# Mutating a minibinder against a TonB C-terminal domain-containing protein

Target sequence: MSMKKLFLIFLLLSSIPVNADKKPLIEDYDEVVATAKTAIQKSIEAPEGELYLFVQENKISGRFEFELTIHEKGLVATVFVKSNEGGSIQSQNKLKDFVKNIKFDFKMPKGKSYKFSYLFNFS

Starting binder sequence: MKQEIVSALKDEYEEGGELDEVADFANDMLWLMFQSAEEEGEELDEEFLDEFFEEVAPEVEEEEGGRLRRLRRRLRRILRRLQ

The two are predicted to dock like this:
């Protein structure tokens, strides 16, 4: 098999456009909430979860109930602190800042408010 | 007591149709007030509320003064309701 033929086959394979994945549009409230909560839970999981690592590095402790508001493009617009048991204000503020910067891998219709509560238990 | 105040405040901002940014400001100030009361060993009453807001007023940006005054009024109302 000639080197030119192998090179052409490689070029053809390299030329196939890879469709960039679009964020899926999720409109159903229950599906938005379930998907968001699953993403948060994965981020808490040891040893690789981003939130797990953040909590360890910053020594965050306490039980926090936050209400998240999610806007289109999967961004967190606000985080409302509903409760804090055993956490310092520093832990609360650091966790709040982390959660406000979560970027979910889905989008939602414009003009809808998707709010849900999540209990962060770092006891 | 704290959770009753938090819930009451949240309900007032939702009933008023307030912007999320305004509700977020109120929530941050409320938890700062809770921290201040705990650090000073003070009860969360109207006297402490007034002292806290007098202390904080010069520290906020001028554009947030209206939000601060509204929050003060709402918290005073909530405290009177809860006794």
């Amino acid at each position: 098999m000639s080197m030119k033929k192998l090179f052409l086959i490689f070029l053809l394979l390299s030329s196939i456009p890879v469709n960039a994945d679009k964020k899926p549009l999720i409109e159903d409230y229950d599906e938005v909430v379930a998907t968001a909560k699953t993403a948060i839970q994965k981020s808490i999981e040891a040893p690789e979860g981003e939130l797990y690592l953040f909590v360890q590095e910053n020594k965050i402790s306490g039980r926090f109930e936050f209400e998240l508001t999610i806007h289109e493009k999967g961004l967190v617009a606000t985080v409302f602190v509903k409760s804090n048991e055993g956490g310092s204000i520093q832990s609360q503020n650091k966790l709040k800042d982390f959660v406000k910067n979560i970027k979910f891998d889905f989008k939602m219709p414009k003009g809808k408010s998707y709010k849900f509560s999540y209990l962060f238990n770092f006891s | 007591m704290k959770q009753e105040i938090v819930s009451a405040l949240k309900d007032e901002y939702e009933e008023g149709g307030e912007l999320d940014e305004v509700a977020d400001f109120a929530n941050d100030m409320l938890w700062l007030m809770f921290q201040s009361a705990e650090e000073e060993g003070e009860e969360l009453d109207e006297e402490f509320l007034d002292e806290f807001f007098e202390e904080v007023a010069p520290e906020v940006e001028e554009e947030e003064g209206g939000r601060l005054r509204r929050l003060r009024r709402r918290l005073r109302r909530i405290l009177r309701r809860l006794q």

The target is a TonB C-terminal domain-containing protein from unclassified Bacteroidota. Its site combines strand residues, chiefly Thr78 through Asn84 together with Glu67 and Lys115, and the helical residues Ile89, Gln92, Lys96 and Lys100. The 83-residue binder meets this surface with its first two helices.

Every structure and outcome here is computed, so each is a plausible prediction that no measurement has confirmed.

## Round 1: W31T

What happens when threonine replaces the binder's Trp31, in helix 2?

Prediction: W31T scores far below the starting design. Trp31 hydrogen-bonds to the backbone of target Val81 and lies against Val81, Ser83, Asn84 and Gln92. Threonine, probably too small to span that surface, leaves the binder without a reliable placement.

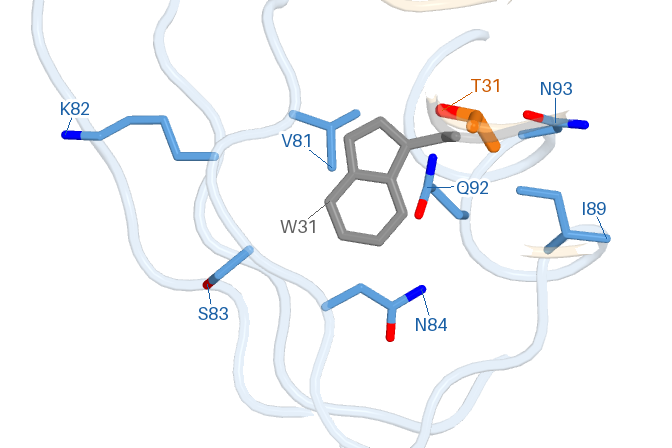
W31T overlaid on the earlier pose, with the old side chain gray, the new one orange and target residues, including Val81, Ser83 and Gln92, blue. Each close-up shows one of several predicted models, with close polar atoms joined by dashes; a bond that most other predictions lack is treated as absent in the text.

## Round 2: D20H

How does histidine fare in place of the binder's Asp20, earlier in helix 2?

Prediction: D20H is expected to weaken binding greatly. Asp20 touches target Thr78 and forms a salt bridge with Lys115. The variant has no dependable pose, perhaps because histidine lacks the negative charge.

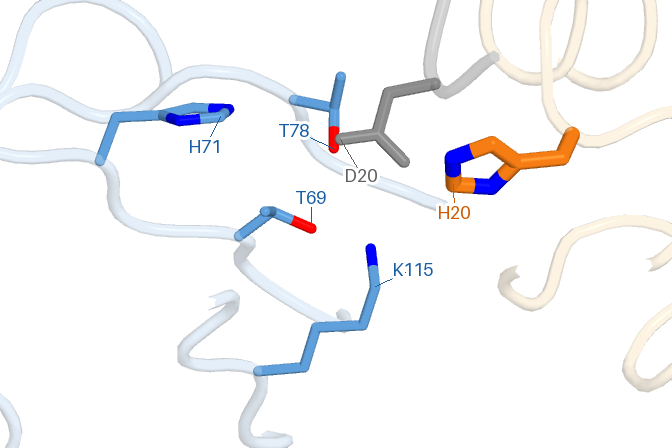
D20H on the earlier pose, near target Thr78 and Lys115.

## Round 3: Q35D

What if the binder's Gln35, farther along helix 2, becomes aspartate?

Prediction: Q35D scores far above the starting design and is carried forward. Old and new side chains both rest against target Ile89, so the contacts do not explain the gain.

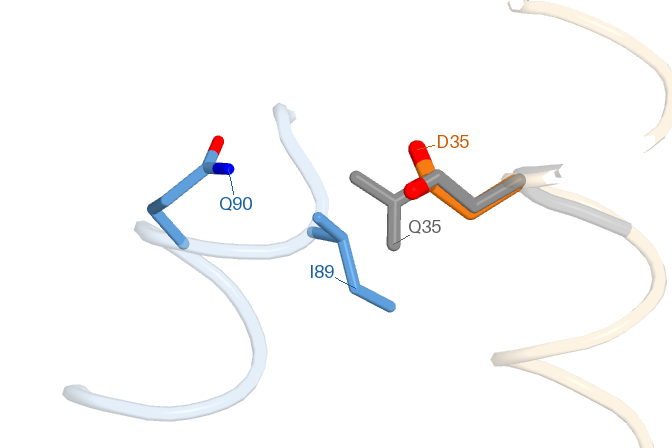
Q35D beside target Ile89 and Gln90.

## Round 4: N27S

What does serine do in place of the binder's Asn27, midway along helix 2?

Prediction: N27S scores far below the best design so far. Asn27 sits against target Phe80 and Val81 and hydrogen-bonds to the Val81 backbone. No convincing complex emerges with serine, which may be too short to reach the strand.

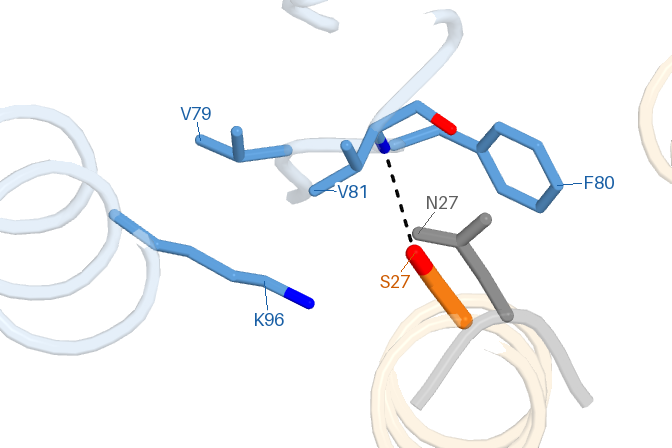
N27S with target Val79, Phe80, Val81 and Lys96.

## Round 5: D28S

And serine at the binder's neighboring Asp28?

Prediction: Computed affinity is lower with D28S. The salt bridge to target Lys96 becomes a hydrogen bond, suggesting that a neutral hydroxyl only partly replaces a complementary charge.

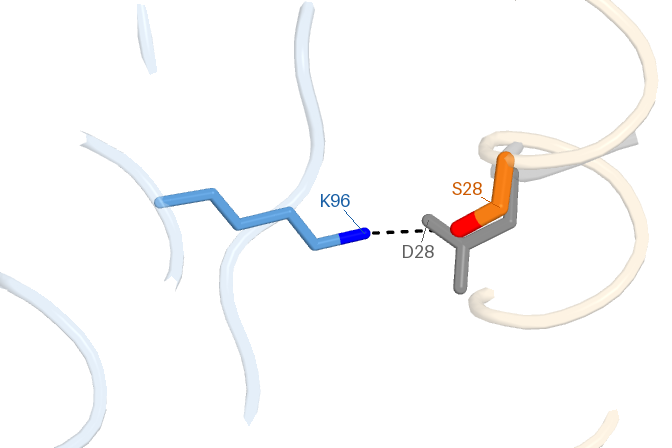
D28S beside target Lys96.

## Round 6: A23S

What follows from adding a hydroxyl to the binder's Ala23, in helix 2?

Prediction: A23S is modelled as strongly deleterious. Alanine grazes target Phe80, whereas serine holds no lasting contact, and binder Gln3 also loses touch with target Ser83. A polar group may be poorly accommodated beside the aromatic ring.

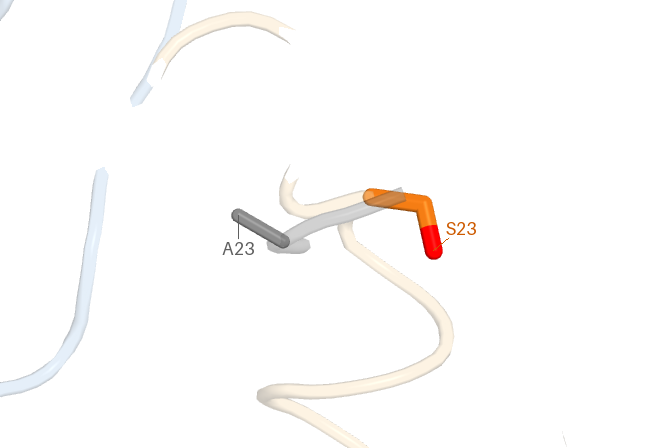
A23S, with the old binder overlaid on the new pose.

## Round 7: W31L

How does hydrophobic leucine compare with the binder's Trp31?

Prediction: W31L scores far below the best design so far. The binder cannot be placed reliably, so hydrophobicity alone seems insufficient. Leucine has neither the broad ring nor the side-chain NH that tryptophan offers the backbone of target Val81.

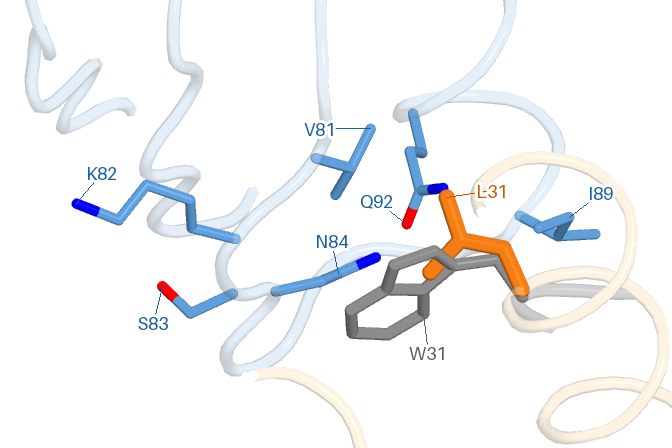
W31L on the earlier pose, near target Val81, Ser83, Asn84 and Gln92.

## Round 8: Q3S

What if the binder's Gln3, in helix 1, shortens to serine?

Prediction: Q3S is expected to be neutral and is not kept. Contact with target Ser83 disappears, which suggests that it contributes little.

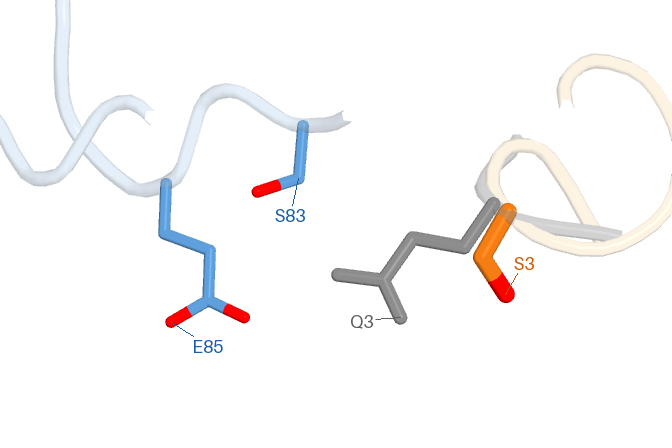
Q3S with target Ser83 and Glu85.

## Round 9: D20Q

How does glutamine serve in place of the binder's Asp20?

Prediction: D20Q lowers the computed affinity. Glutamine lies against target Thr78, but the salt bridge to Lys115 is gone. As with histidine, the missing negative charge is a likely cause.

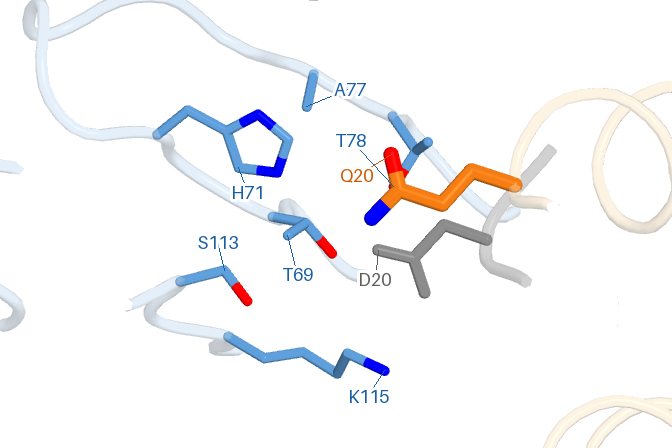
D20Q near target Thr78 and Lys115.

## Round 10: D24E + E51A

What happens when the binder's Asp24, in helix 2, becomes glutamate and its Glu51, in helix 3, becomes alanine?

Prediction: D24E + E51A scores far above the best design so far, and both mutations are carried forward with Q35D. Glu24 keeps the salt bridges to target Lys96 and Lys100, now nestles against those lysines and Thr78, and hydrogen-bonds to the Val79 backbone. Binder position 51 has no persistent target contact before or after. Glutamate's extra reach is a plausible explanation, but neither mutation is tested alone.

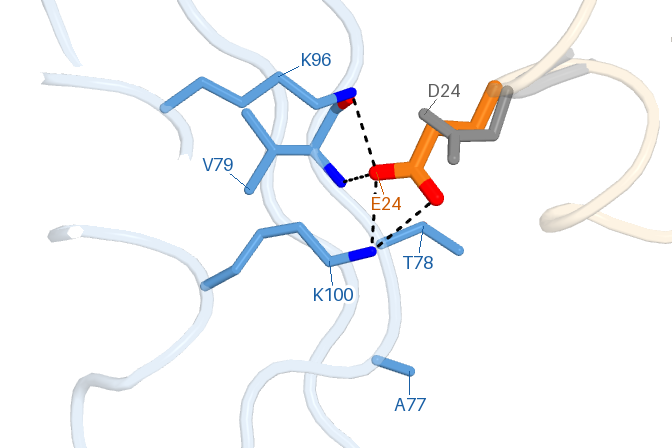
D24E among target Thr78, Val79, Lys96 and Lys100.

## Round 11: M1R + V56A

What about arginine at the binder's terminal Met1, with alanine at Val56 in helix 3?

Prediction: M1R + V56A scores about level with the best design so far and is not kept. Neither position engages the target consistently in either design.

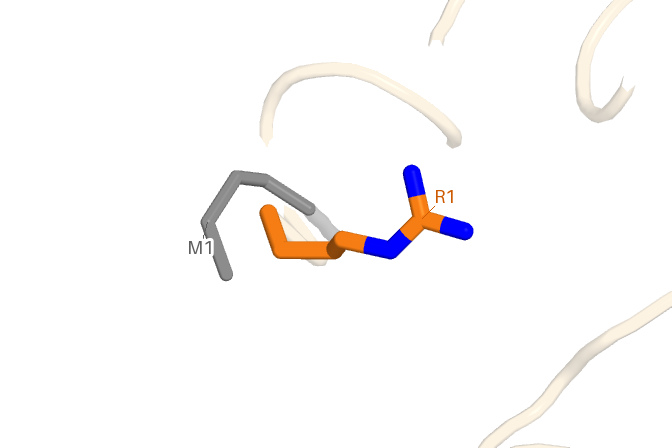
M1R, with no target residue close enough to show.

## Round 12: E24H + N27I

How does the binder fare with histidine for Glu24 and isoleucine for Asn27?

Prediction: E24H + N27I is expected to weaken binding greatly. No trustworthy pose remains. The pair removes the charge facing target Lys96 and Lys100 and the groups that bond to the Val79 and Val81 backbone, though each mutation's share is unknown.

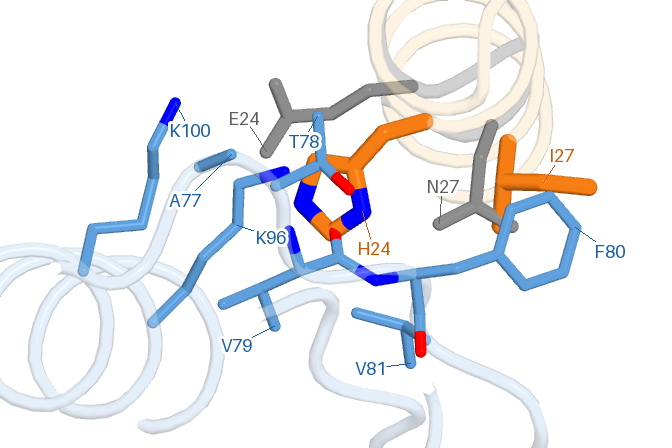
E24H + N27I on the earlier pose, near target Val79, Val81, Lys96 and Lys100.

## Round 13: N27G

What if the binder's Asn27 becomes glycine?

Prediction: Modelled affinity is far lower with N27G. Glycine only brushes target Phe80, the hydrogen bond to Val81 vanishes, and binder Glu24 loses its bond to target Val79. Asn27 may therefore help position its neighbors, and glycine may also loosen the helix.

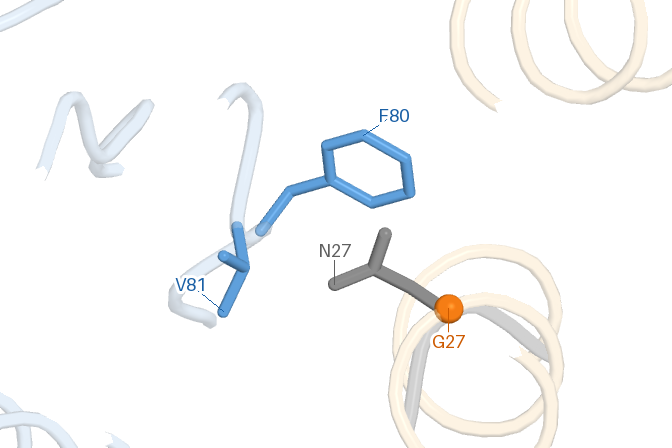
N27G beside target Phe80 and Val81.

## Round 14: L32Y

What does tyrosine do in place of the binder's Leu32?

Prediction: L32Y is modelled as neutral and is not kept. Although this position adjoins Trp31 in helix 2, neither side chain makes sustained contact with the target.

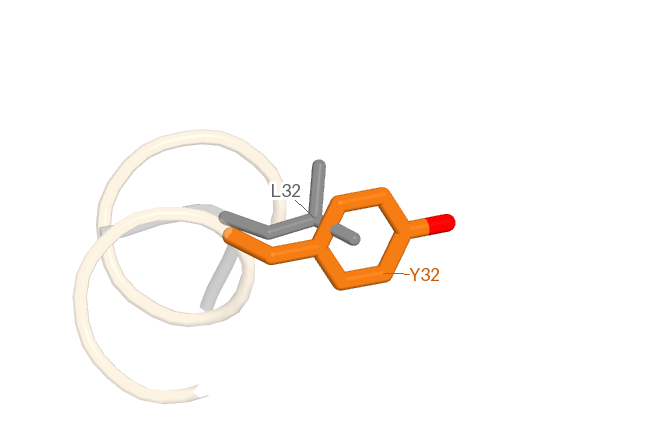
L32Y, with no target residue near enough to draw.

## Round 15: D35N

How does asparagine compare with the binder's similarly shaped Asp35?

Prediction: D35N scores far below the best design so far. Aspartate rests on target Ile89, while the asparagine variant finds no reliable placement. Since glutamine also scores far below aspartate, negative charge may matter here, although contact with a nonpolar isoleucine does not explain why.

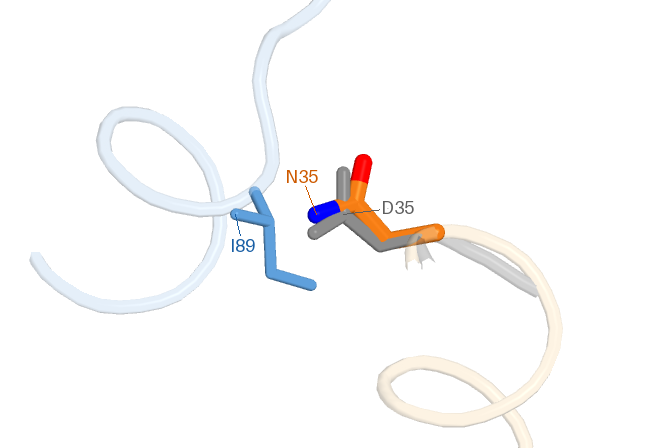
D35N on the earlier pose, beside target Ile89.

## Round 16: Q3I

What comes of isoleucine at the binder's Gln3?

Prediction: Q3I leaves computed affinity about the same and is not kept. In the best design so far, Gln3 no longer holds a target contact. Isoleucine reaches target Ser83, but that contact again seems to count for little.

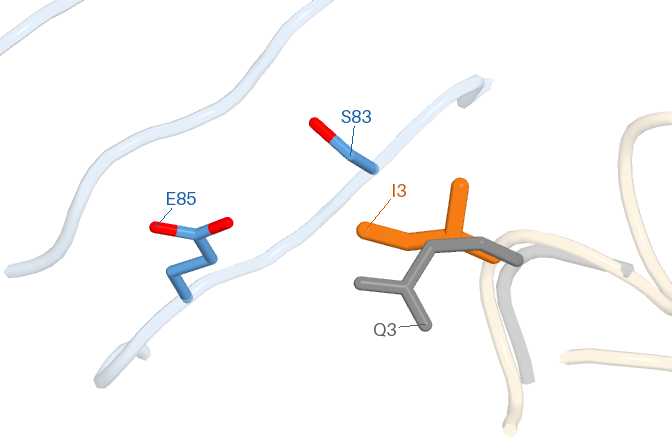
Q3I with target Ser83 and Glu85.

## Round 17: D20Q + A23D

What if a negative charge moves along helix 2, from binder position 20 to 23?

Prediction: D20Q + A23D is expected to be strongly deleterious. Gln20 merely skims target Lys115, giving up the salt bridge and the Thr78 contact, and Asp23 loses alanine's light touch on Phe80. Binder Glu24 also loses its packing and salt bridge with target Lys96. D20Q alone costs less in an earlier design, so Asp23 probably adds to the damage.

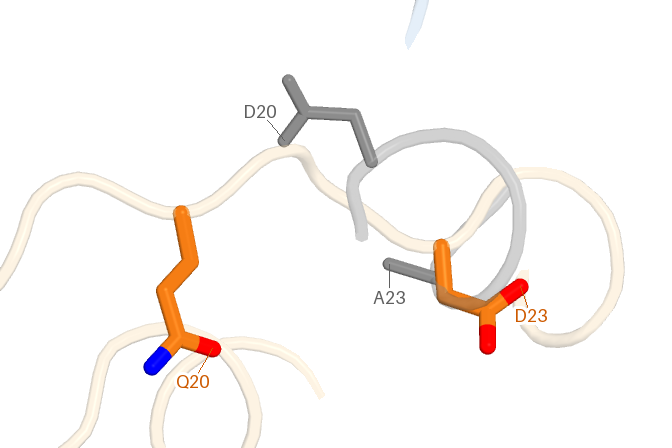
D20Q + A23D, with the old binder overlaid on the new pose.

## Round 18: A23F

How does an aromatic ring fare at the binder's Ala23?

Prediction: A23F scores far below the best design so far. Phenylalanine presses against target Phe80, which alanine only grazes, so contacts alone do not explain the loss. Its bulk may disturb how the helix sits.

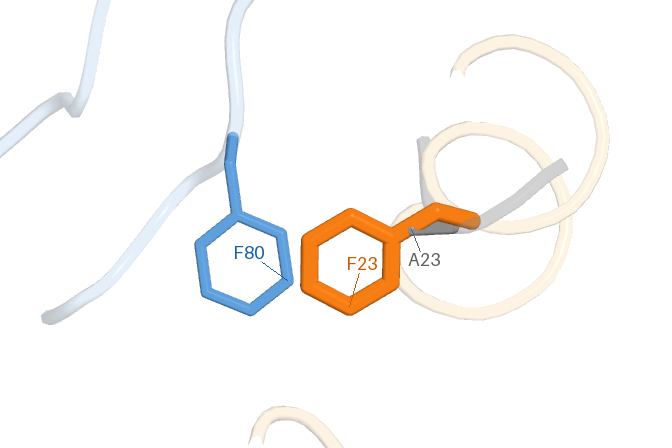
A23F beside target Phe80.

## Round 19: E24D + N27L

What happens when the binder's Glu24 returns to aspartate and Asn27 becomes leucine?

Prediction: Computed affinity is far lower with E24D + N27L. The complex has no dependable pose. Aspartate lacks the bond to target Val79 in earlier designs, and leucine's side chain cannot hydrogen-bond to Val81, so both mutations may contribute.

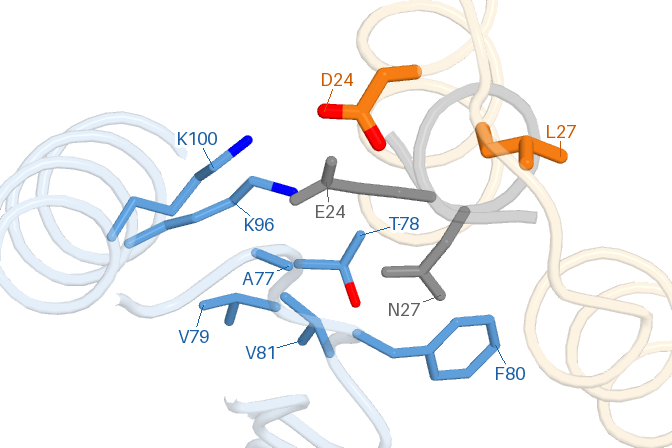
E24D + N27L on the earlier pose, near target Val79, Val81, Lys96 and Lys100.

## The final design

The overall best design carries D24E + Q35D + E51A. It scores far above the start, and its interface is predicted with confidence.

Final sequence: MKQEIVSALKDEYEEGGELDEVAEFANDMLWLMFDSAEEEGEELDEEFLDAFFEEVAPEVEEEEGGRLRRLRRRLRRILRRLQ

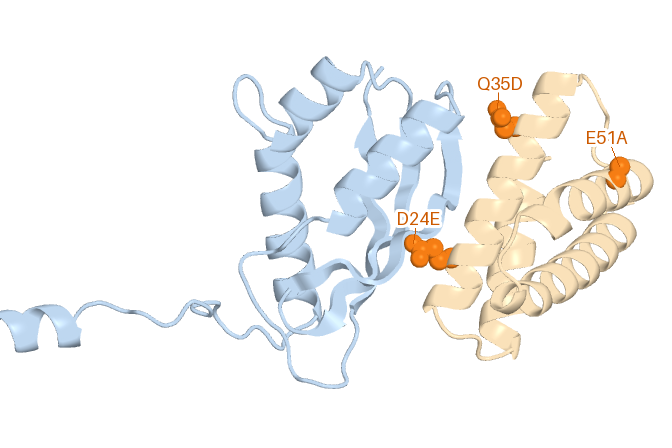
The final complex, with the target pale blue, the binder pale orange and the side chains changed by D24E + Q35D + E51A as orange spheres.

## What does this target want from a binder?

The predictions favor a helix whose side chains hydrogen-bond to the target's strand backbone: binder Glu24 to target Val79, and binder Asn27 and Trp31 to target Val81, with tryptophan also covering a broad surface.

They also favor acids facing the target's lysines: binder Asp20 at Lys115, Glu24 at Lys96 and Lys100, and Asp28 at Lys96. Aspartate is preferred at binder position 35, for unclear reasons, and small, nonpolar alanine at 23. In helix 1, Val6 and Lys10 lie against target Phe80, and Lys10 pairs with target Glu67, but their importance is untested. The mutations tried at binder positions 1, 3, 32 and 56 make little difference.

The predictions argue against neutralizing the acids at binder positions 20, 28 and 35, shrinking Trp31, trading Asn27 for a shorter or nonpolar residue, and putting a polar or bulky side chain at 23.